Designing a minibinder against bacterial cytidylate kinase

The surface that this binder covers on bacterial cytidylate kinase is made of helices and neighbouring loops. It combines hydrophobic side chains with lysines, arginines, histidines and exposed backbone groups. The binder is a helical protein of 74 residues. All structures and outcomes described here are computed predictions, not measurements.

Target sequence: MKKCIITIGRQCGSGGHTIGKAVAEQLGVPFYDKKLVQIVAERSGLSAETVKREGEYSSTSLFNSVSTRGYSAYNASQRHDMVLPDQINAYQTELIKELAEKGSCVIVGRCADYILQDRHDCLHIFISGALTDRISRVIAEHGIAPATAESHVKSRDKKRGDYYKHITDHKWGLAENYDLCLNSSKLGIDRCVEIICNYCKSQ

Starting binder sequence: MNAYQKKIFRLQNEDREAEARKVLYEYAKELVEEYRNSDDKEKVKRQIELMVYLFPELFDDLPDDIKKKVESIL

The two are predicted to dock like this:
Amino acid sequence: MKKCIITIGRQCGSGGHTIGKAVAEQLGVPFYDKKLVQIVAERSGLSAETVKREGEYSSTSLFNSVSTRGYSAYNASQRHDMVLPDQINAYQTELIKELAEKGSCVIVGRCADYILQDRHDCLHIFISGALTDRISRVIAEHGIAPATAESHVKSRDKKRGDYYKHITDHKWGLAENYDLCLNSSKLGIDRCVEIICNYCKSQ
Amino acid sequence: MNAYQKKIFRLQNEDREAEARKVLYEYAKELVEEYRNSDDKEKVKRQIELMVYLFPELFDDLPDDIKKKVESIL
């Protein structure tokens, strides 16, 4: 199989993680979703001690950037939500580029489609689904209360969209950002996996 | 990474999100209690900040009672 780096953006509850994992298993390639954050934490030595004010970051060149410092302070003061600081984002960007150089893999989220947009060996995927189907999936798979599931799904998508816009200055989920957009509610999980795998094998 | 963080990542990598959420809930409870009792509250606050930065979507899925306590510290 020719080298293929697959990036997967996805609506909350669309099954994008499940599709990405199944694609990685079928192709026999590494899968990166939550593991990407784990690797960043391990490599960077991130701890309460390393997440400090600017002067205490001087031991790593990446943490000395003005945008990293400004971003962290700005986000913490304005949102009171779980927006990752610039330090984590910078390490994730470097790691994603490194993984793309190493070989074929599947990467879920993290603006990987934007980070890798200038490469010629990538397939940039977006997974969508009908709102009712996505609500049902988060209830069944994530234990979200039915009474709050719709607001949960919409809030998660808004946070993902805000993050994407902040990093890329592009609108999250626009078809033009991706090579292939699939509706998992219409196609089903297995058909989405099949389409992605067949595309990579035919290249 | 401490034992809680390692366990949460392991569970997430195994697609055991509900179990990961329960472990994060216990981790958050311990940090909030440690914050209340600590002589060095800023050290514990930084640990709470790191917890939220590593697991933001999982934290968002926790019950409101613990989320509000964490947010009041941050």
């Amino acid at each position: 199989m020719k080298k293929c780096i697959i990036t997967i953006g996805r609506q909350c509850g669309s099954g994008g993680h499940t599709i990405g994992k199944a694609v990685a298993e079928q192709l026999g390639v590494p899968f990166y979703d939550k593991k990407l954050v784990q690797i960043v934490a391990e490599r960077s030595g991130l701890s309460a001690e390393t997440v400090k004010r600017e002067g205490e970051y001087s031991s790593t060149s990446l943490f000395n950037s003005v945008s990293t410092r400004g971003y962290s302070a700005y986000n913490a003061s304005q949102r009171h939500d779980m927006v990752l600081p610039d330090q984590i984002n910078a390490y994730q960007t470097e790691l994603i580029k490194e993984l793309a150089e190493k070989g074929s893999c599947v990467i879920v989220g993290r603006c990987a489609d934007y980070i890798l947009q200038d490469r010629h060996d990538c397939l940039h995927i977006f997974i969508s689904g009908a709102l009712t189907d996505r609500i049902s999936r988060v209830i069944a798979e994530h234990g979200i209360a039915p009474a709050t599931a719709e607001s949960h799904v919409k809030s998660r998508d808004k946070k993902r969209g805000d993050y994407y816009k902040h990093i890329t200055d592009h609108k999250w989920g626009l078809a033009e950002n991706y090579d292939l957009c699939l509706n998992s509610s219409k196609l089903g999980i297995d058909r989405c996996v099949e389409i992605i795998c067949n595309y990579c094998k035919s290249q | 990474m401490n034992a809680y963080q390692k366990k949460i990542f392991r569970l997430q990598n195994e697609d055991r999100e509900a179990e990961a959420r329960k472990v994060l809930y216990e981790y958050a409870k311990e940090l909030v209690e440690e914050y209340r009792n600590s002589d060095d509250k800023e050290k514990v606050k930084r640990q709470i900040e790191l917890m939220v930065y590593l697991f933001p979507e999982l934290f968002d899925d926790l019950p409101d009672d613990i989320k509000k306590k964490v947010e009041s510290i941050l």

Each design is made from the working design, meaning the best one so far, and is compared with it. The starting binder is the first working design, and all substitutions are in the binder.

1. What does Leu50→Met/Pro56→Val do? Leu50, in helix 3, rests against target Leu46 and Ser47, while Pro56, in helix 4, has no steady contact with the target. Prediction: The pair is expected to make little difference and is not kept. The binder shifts, with Met50 meeting target Ala41 and Ile88 and Val56 meeting target Met82. Packing grows elsewhere too, but binder Asn13 and Asp15 lose polar bonds to target Gln38, His17 and Lys21, so gains and losses may cancel.

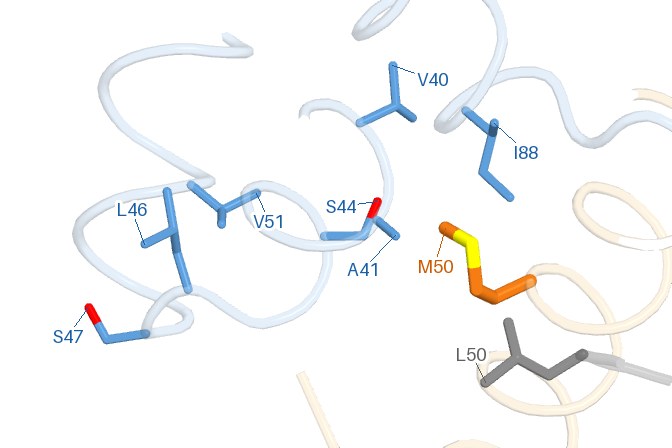
Leu50→Met is shown with the old side chain in gray, the new one in orange and target residues, including Ala41, Leu46, Ser47 and Ile88, in blue. The close-ups each come from a single predicted structure, whose polar contacts are dashed; some don't hold up in repeat predictions, and the text doesn't count them.

2. How does Arg46→Tyr fare? Arg46, in helix 3, only grazes target Ala48, Val51 and Lys52. Prediction: Binding is expected to stay about the same, and the working design stands. The binder moves, and Tyr46 just brushes target Leu46, apparently trading one marginal contact for another.

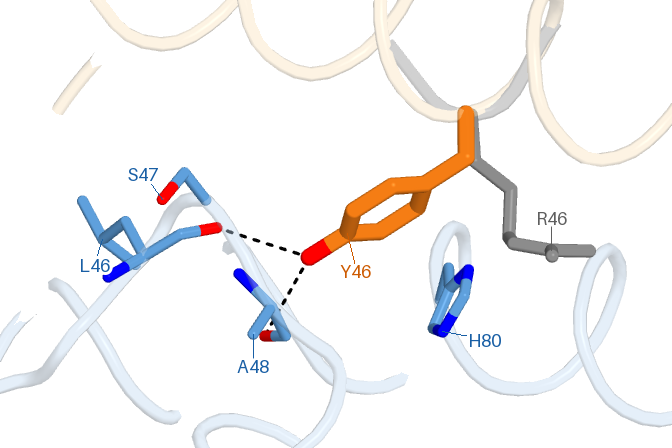
Arg46→Tyr is shown near target Leu46, Ser47 and Ala48, with the old binder laid onto the new pose.

3. What follows from Asn13→Thr/Phe59→Tyr? Asn13, in helix 1, hydrogen-bonds to target Gln38 and, through its backbone, to target Lys21. Phe59, in helix 4, makes no lasting target contact. Prediction: This is expected to hurt greatly and is dropped. The binder can no longer be placed with confidence. The shorter, branched threonine may fail to reach Gln38, although the added hydroxyl at position 59 could also disturb the binder's fold.

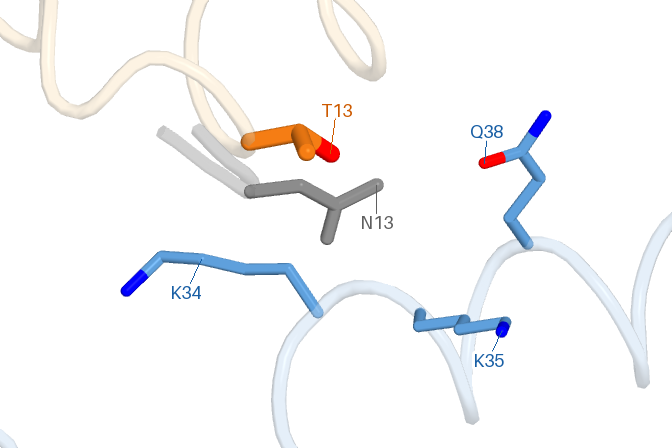
Asn13→Thr is shown with target Lys34, Lys35 and Gln38.

4. What is the effect of Ala3→Glu/Pro56→Phe? Neither Ala3, in helix 1, nor Pro56 touches the target consistently. Prediction: The substitutions are expected to hurt and are set aside. No reliable bound arrangement emerges, so contacts cannot explain the decline. Either the new charge or the bulky ring could be responsible.

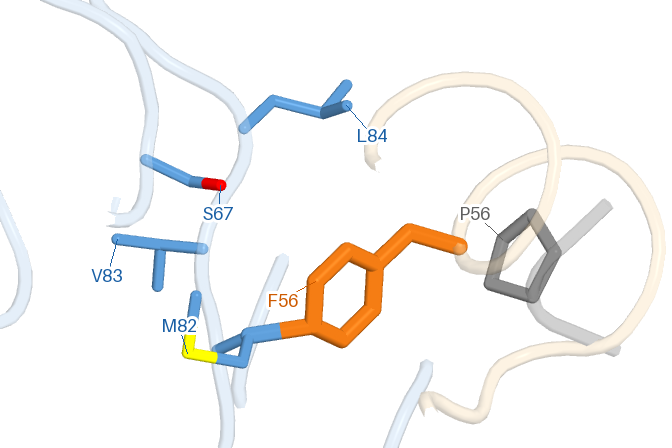
Pro56→Phe is shown with target Ser67, Met82, Val83 and Leu84.

5. What happens with Arg21→Asn/Glu57→Gln? Arg21, in helix 2, hydrogen-bonds to the backbone of target His142. Glu57, in helix 4, forms salt bridges with target Arg156 and Arg160, and also holds Arg156 through packing and a backbone hydrogen bond. Prediction: The pair is expected to hurt badly and is discarded. The binder's position becomes uncertain. Glutamine lacks the charge that suits two arginines, and asparagine has much less reach than arginine, so either loss could matter.

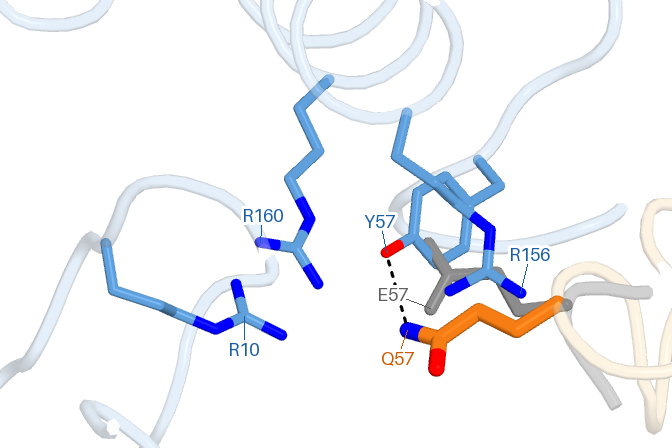
Glu57→Gln is shown with target Arg10, Tyr57, Arg156 and Arg160.

6. How does Arg21→Gln/Asp60→Pro compare? Arg21 bonds to the backbone of target His142, and Asp60, in helix 4, pairs with target Arg156 and Lys159. Prediction: This is expected to hurt severely, leaving the working design in place. No convincing complex forms in the model. Proline removes a negative charge and may distort the helix, while glutamine may miss the backbone bond; the two effects cannot be separated.

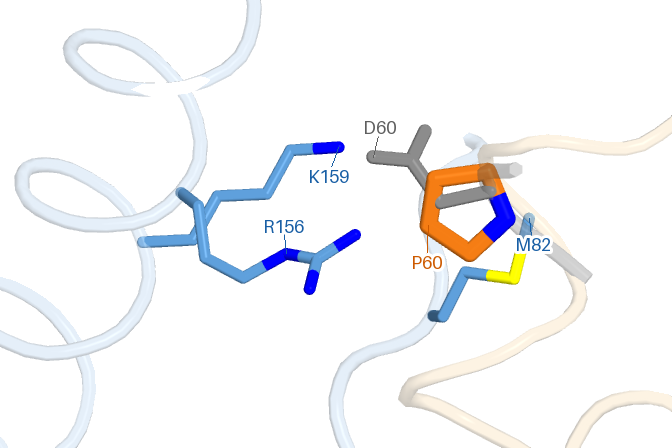
Asp60→Pro is shown near target Met82, Arg156 and Lys159, with the variant laid onto the earlier design's pose.

7. What comes of Asp15→Tyr/Pro56→Ser? Asp15, in the loop after helix 1, hydrogen-bonds to target His17 and forms a salt bridge with target Lys21. Pro56 has no regular partner on the target. Prediction: The combination is expected to hurt and is not kept. Tyr15 retains the hydrogen bond and lies against both target residues, but cannot form the salt bridge. The binder shifts, and its Tyr53 leaves target Pro85. The lost charge pair is a plausible cause, though serine may contribute.

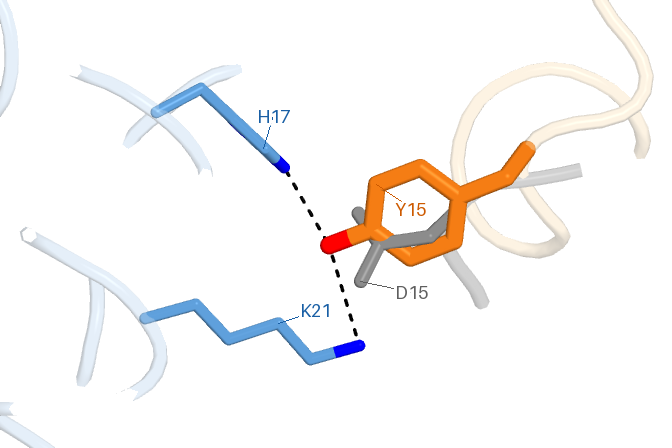
Asp15→Tyr is shown with target His17 and Lys21.

8. What does Glu17→Tyr do? Glu17, in helix 2, makes only glancing contact with target Lys34. Prediction: The substitution is expected to help, and it enters the working design. The binder adjusts its position, and Tyr17 lies against target His142. The aromatic ring probably offers the histidine a broad packing surface that glutamate lacks.

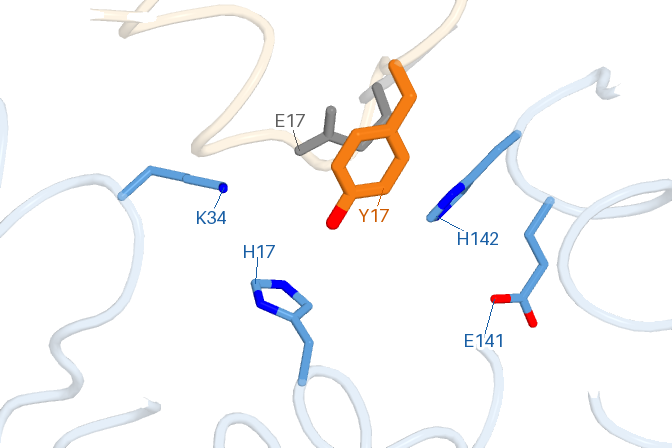
Glu17→Tyr is shown with target His17, Lys34, Glu141 and His142.

9. How does Met1→Tyr/Tyr17→Ala fare? Met1, at the binder's N-terminus, lies across target Gln38, Ala41 and Glu42, and Tyr17 covers target His142. Prediction: Together they are expected to hurt greatly, so Met1 and Tyr17 stay. The binder has no dependable placement. Alanine removes the ring favored in design 8, which likely explains part of the loss, and a stiffer side chain at position 1 may add to it.

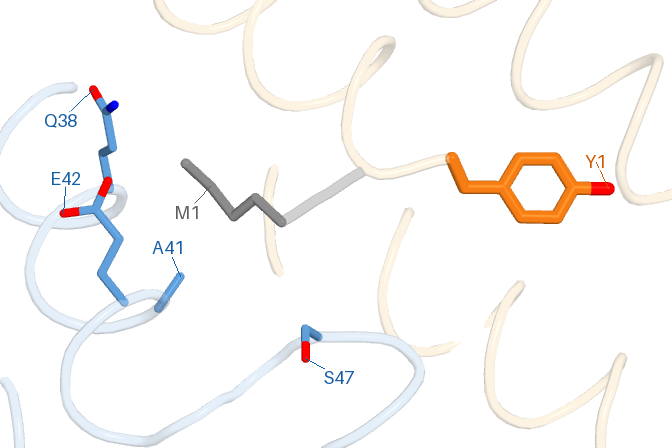
Met1→Tyr is shown near target Gln38, Ala41 and Glu42, with the variant laid onto the earlier design's pose.

10. What follows from Gln12→Trp/Asn13→Leu? In helix 1, Gln12 leans on target Lys34 and Asn13 hydrogen-bonds to target Gln38. Prediction: This pair is expected to hurt badly and is dropped. How the binder would sit is unclear. Leucine's side chain cannot hydrogen-bond, and tryptophan may be too large here, so either could be a poor match for this polar stretch.

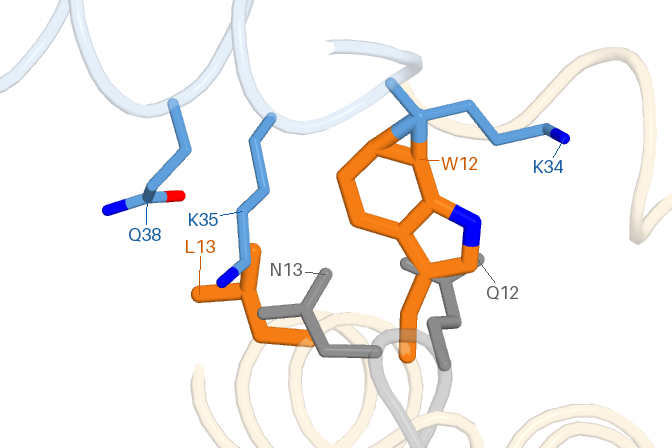
Gln12→Trp/Asn13→Leu is shown with target Lys34, Lys35 and Gln38.

11. What does Arg46→Tyr do with binder Tyr17 present? In this working design, Arg46 has no persistent target contact. Prediction: Little change is expected, and the substitution is not adopted. In a shifted pose, Tyr46 hydrogen-bonds to the backbone of target Leu46 and touches target Phe63. Binder Asp61 gains a hydrogen bond to target His152, while binder Tyr53 loses target Pro85, which may offset the gains.

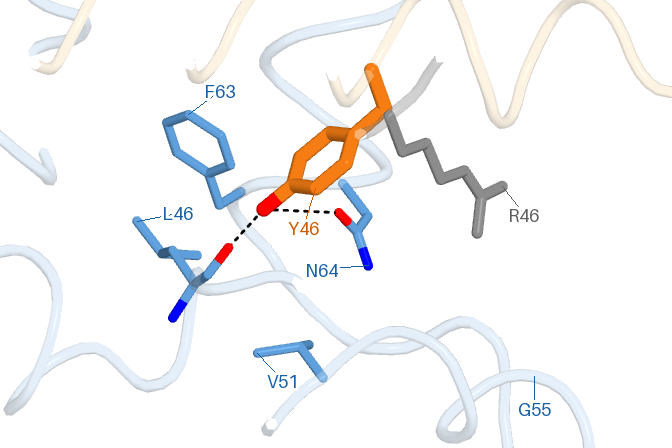
Arg46→Tyr is shown with target Leu46, Val51 and Phe63.

12. What happens with Met1→Arg/Asp61→Leu? Met1 contacts target Gln38, Ala41 and Glu42, and Asp61, in helix 4, forms a salt bridge with target Arg156. Prediction: The substitutions are expected to hurt severely and are discarded. The modelled complex is no longer trustworthy. Leucine puts a nonpolar group where an acid meets the target's positive charge, a likely cost, but arginine could also upset the N-terminal packing.

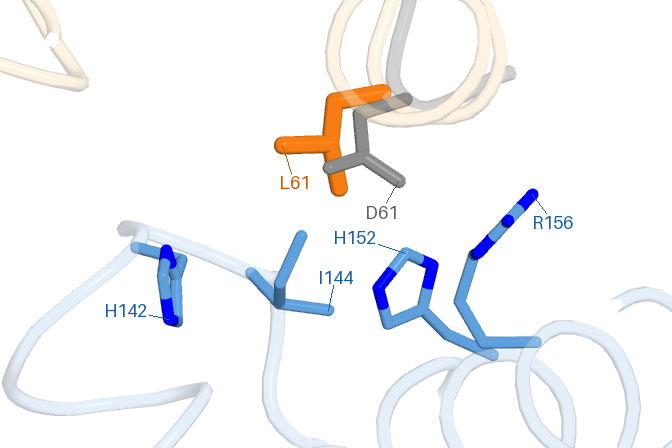
Asp61→Leu is shown with target His142, Ile144, His152 and Arg156.

13. What is the effect of Arg46→Tyr/Pro56→Asp? Neither Arg46 nor Pro56 steadily engages the target. Prediction: The pair is expected to help, and both substitutions are carried forward. The binder shifts, Tyr46 bonds to the backbone of target Leu46 and rests on target Leu84, and Asp56 forms a salt bridge with target Arg110. Since Tyr46 alone is neutral in design 11, Asp56 appears to make the difference, probably through that charge pair. Whether it needs Tyr46 alongside it is untested.

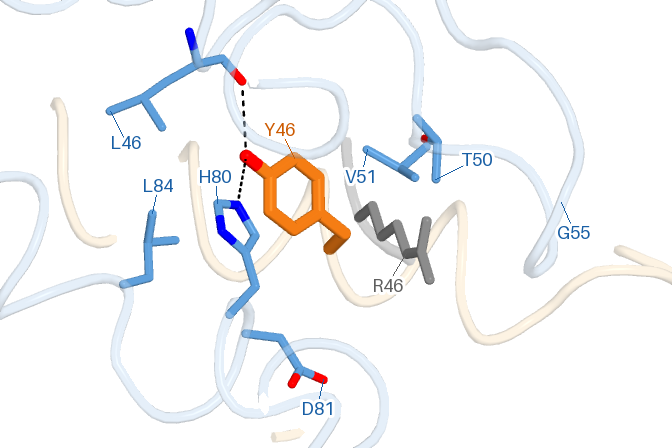
Arg46→Tyr is shown with target Leu46, Val51, His80 and Leu84.

14. How does Gln5→Met/Leu24→Val compare? Gln5, in helix 1, lightly brushes target Ser47, and Leu24, in helix 2, has no stable target contact. Prediction: This is expected to hurt, and the working design is unchanged. Neither new side chain holds on to the target, so the contacts offer no clear explanation. An effect within the binder is possible.

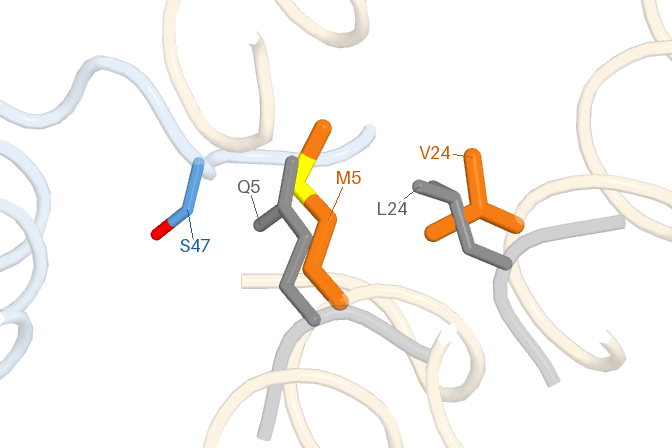
Gln5→Met/Leu24→Val is shown with target Ser47.

15. What comes of Asn13→Thr/Glu57→Arg? Asn13 hydrogen-bonds to target Gln38, and Glu57 now forms salt bridges with target Lys34, Arg156 and Arg160. Prediction: The combination is expected to hurt greatly and is set aside. No binding position is predicted with confidence. Arginine would probably be repelled by these basic residues, but Thr13 also appears in the large decline of design 3, so charge reversal cannot take all the blame.

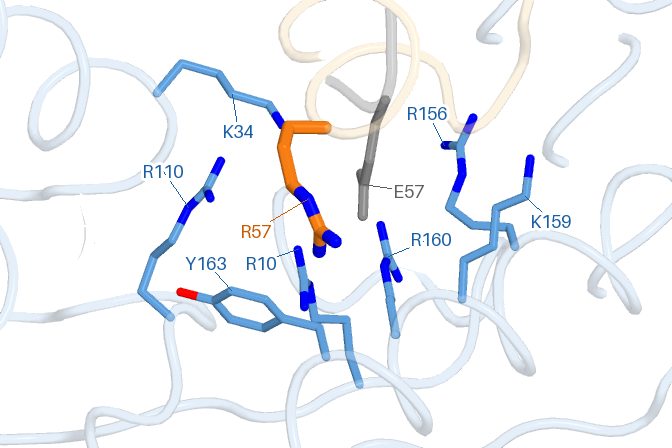
Glu57→Arg is shown near target Lys34, Arg156 and Arg160, with the variant laid onto the earlier design's pose.

16. What does Leu24→Val/Tyr53→His do? Leu24 has no steady partner on the target, while Tyr53, in helix 3, sits against target Leu84, Pro85 and Ile88. Prediction: These substitutions are expected to help, and both join the working design. His53 stays on Leu84 and Pro85, and a shift brings binder Phe9 against target Ala41. The smaller ring may let the binder settle more comfortably. Val24 also occurs in the unfavorable design 14, which hints that His53 matters more, but neither is tested alone.

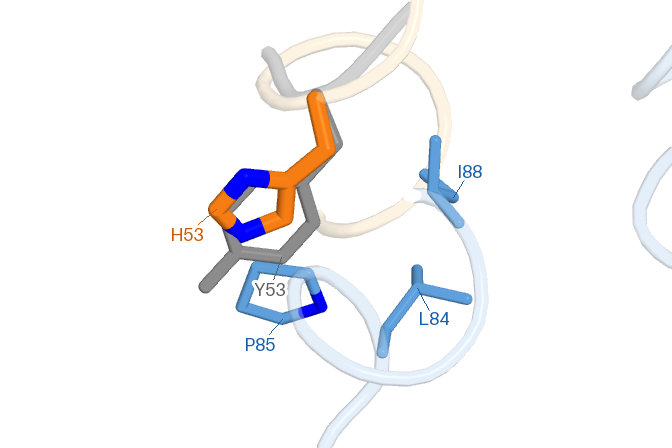
Tyr53→His is shown with target Leu84, Pro85 and Ile88.

17. How does Asn13→Gln/His53→Tyr fare? Asn13 bonds to target Gln38, and His53 lies against target Leu84 and Pro85. Prediction: The pair is expected to hurt badly and is not kept. Gln13 preserves the hydrogen bond, but the binder shifts and Tyr53 meets target Ile88 instead. Binder Met1 gains contacts with target Gln38 and Ser47, while binder Phe9, Tyr46 and Leu50 lose theirs with target Ala41, Leu46 and Ser47, respectively. Either larger side chain may push the binder out of its earlier fit.

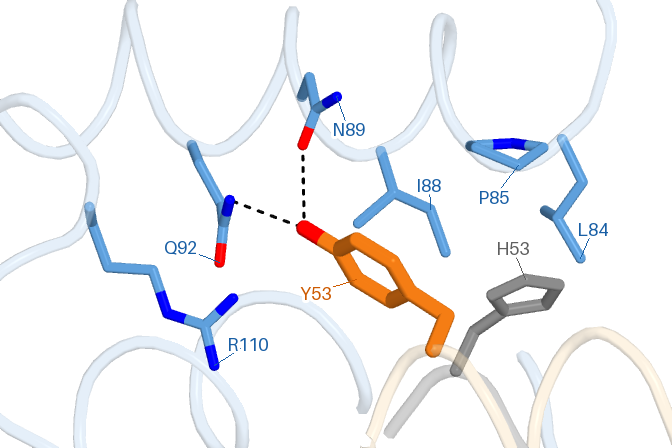
His53→Tyr is shown with target Leu84, Pro85 and Ile88.

The best overall is design 16, which carries Glu17→Tyr/Leu24→Val/Arg46→Tyr/Tyr53→His/Pro56→Asp. It is predicted to bind far better than the starting binder, and its interface is modelled with confidence.

Final binder sequence: MNAYQKKIFRLQNEDRYAEARKVVYEYAKELVEEYRNSDDKEKVKYQIELMVHLFDELFDDLPDDIKKKVESIL

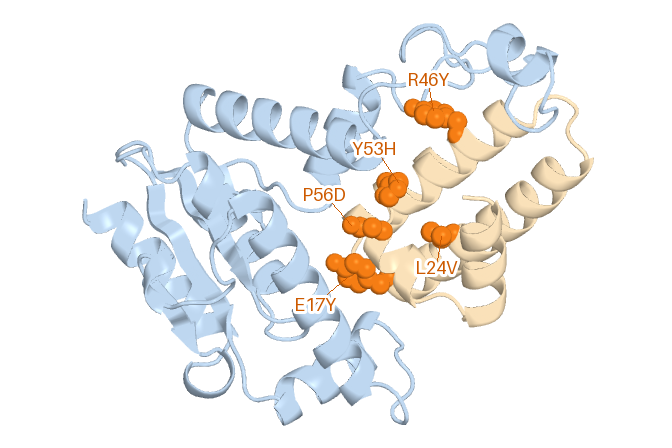
The whole final complex is shown with the target in pale blue, the binder in pale orange and the side chains that differ from the start as orange spheres.

The predictions favor an acidic face on binder helix 4. Asp56 pairs with target Arg110, while Glu57, Asp60 and Asp61 together engage target Lys34, Arg156, Lys159 and Arg160. They also favor an aromatic side chain at binder position 17 against target His142, whose backbone bonds to binder Arg21. Short polar side chains appear to suit binder positions 13 and 15, with asparagine meeting target Gln38 and aspartate meeting target His17 and Lys21.

Packing supplies much of the remaining modelled interface. Binder Phe9 and Leu54 cover target Val37 and Ala41, and binder Leu50 and His53 gather around target Leu84, with histidine favored over tyrosine in the combinations tried. Binder Tyr46 adds a bond to the target backbone, though it brings no predicted gain by itself.

The predictions argue against removing or reversing the negative charges of helix 4, shortening binder Arg21, replacing binder Met1, Asn13 or Asp15, or losing the ring at position 17. These cautions come from paired substitutions, so each residue's share is uncertain. Overall, the predictions favor a binder that answers the target's basic residues with acids and adds packing without giving up its salt bridges and side-chain hydrogen bonds.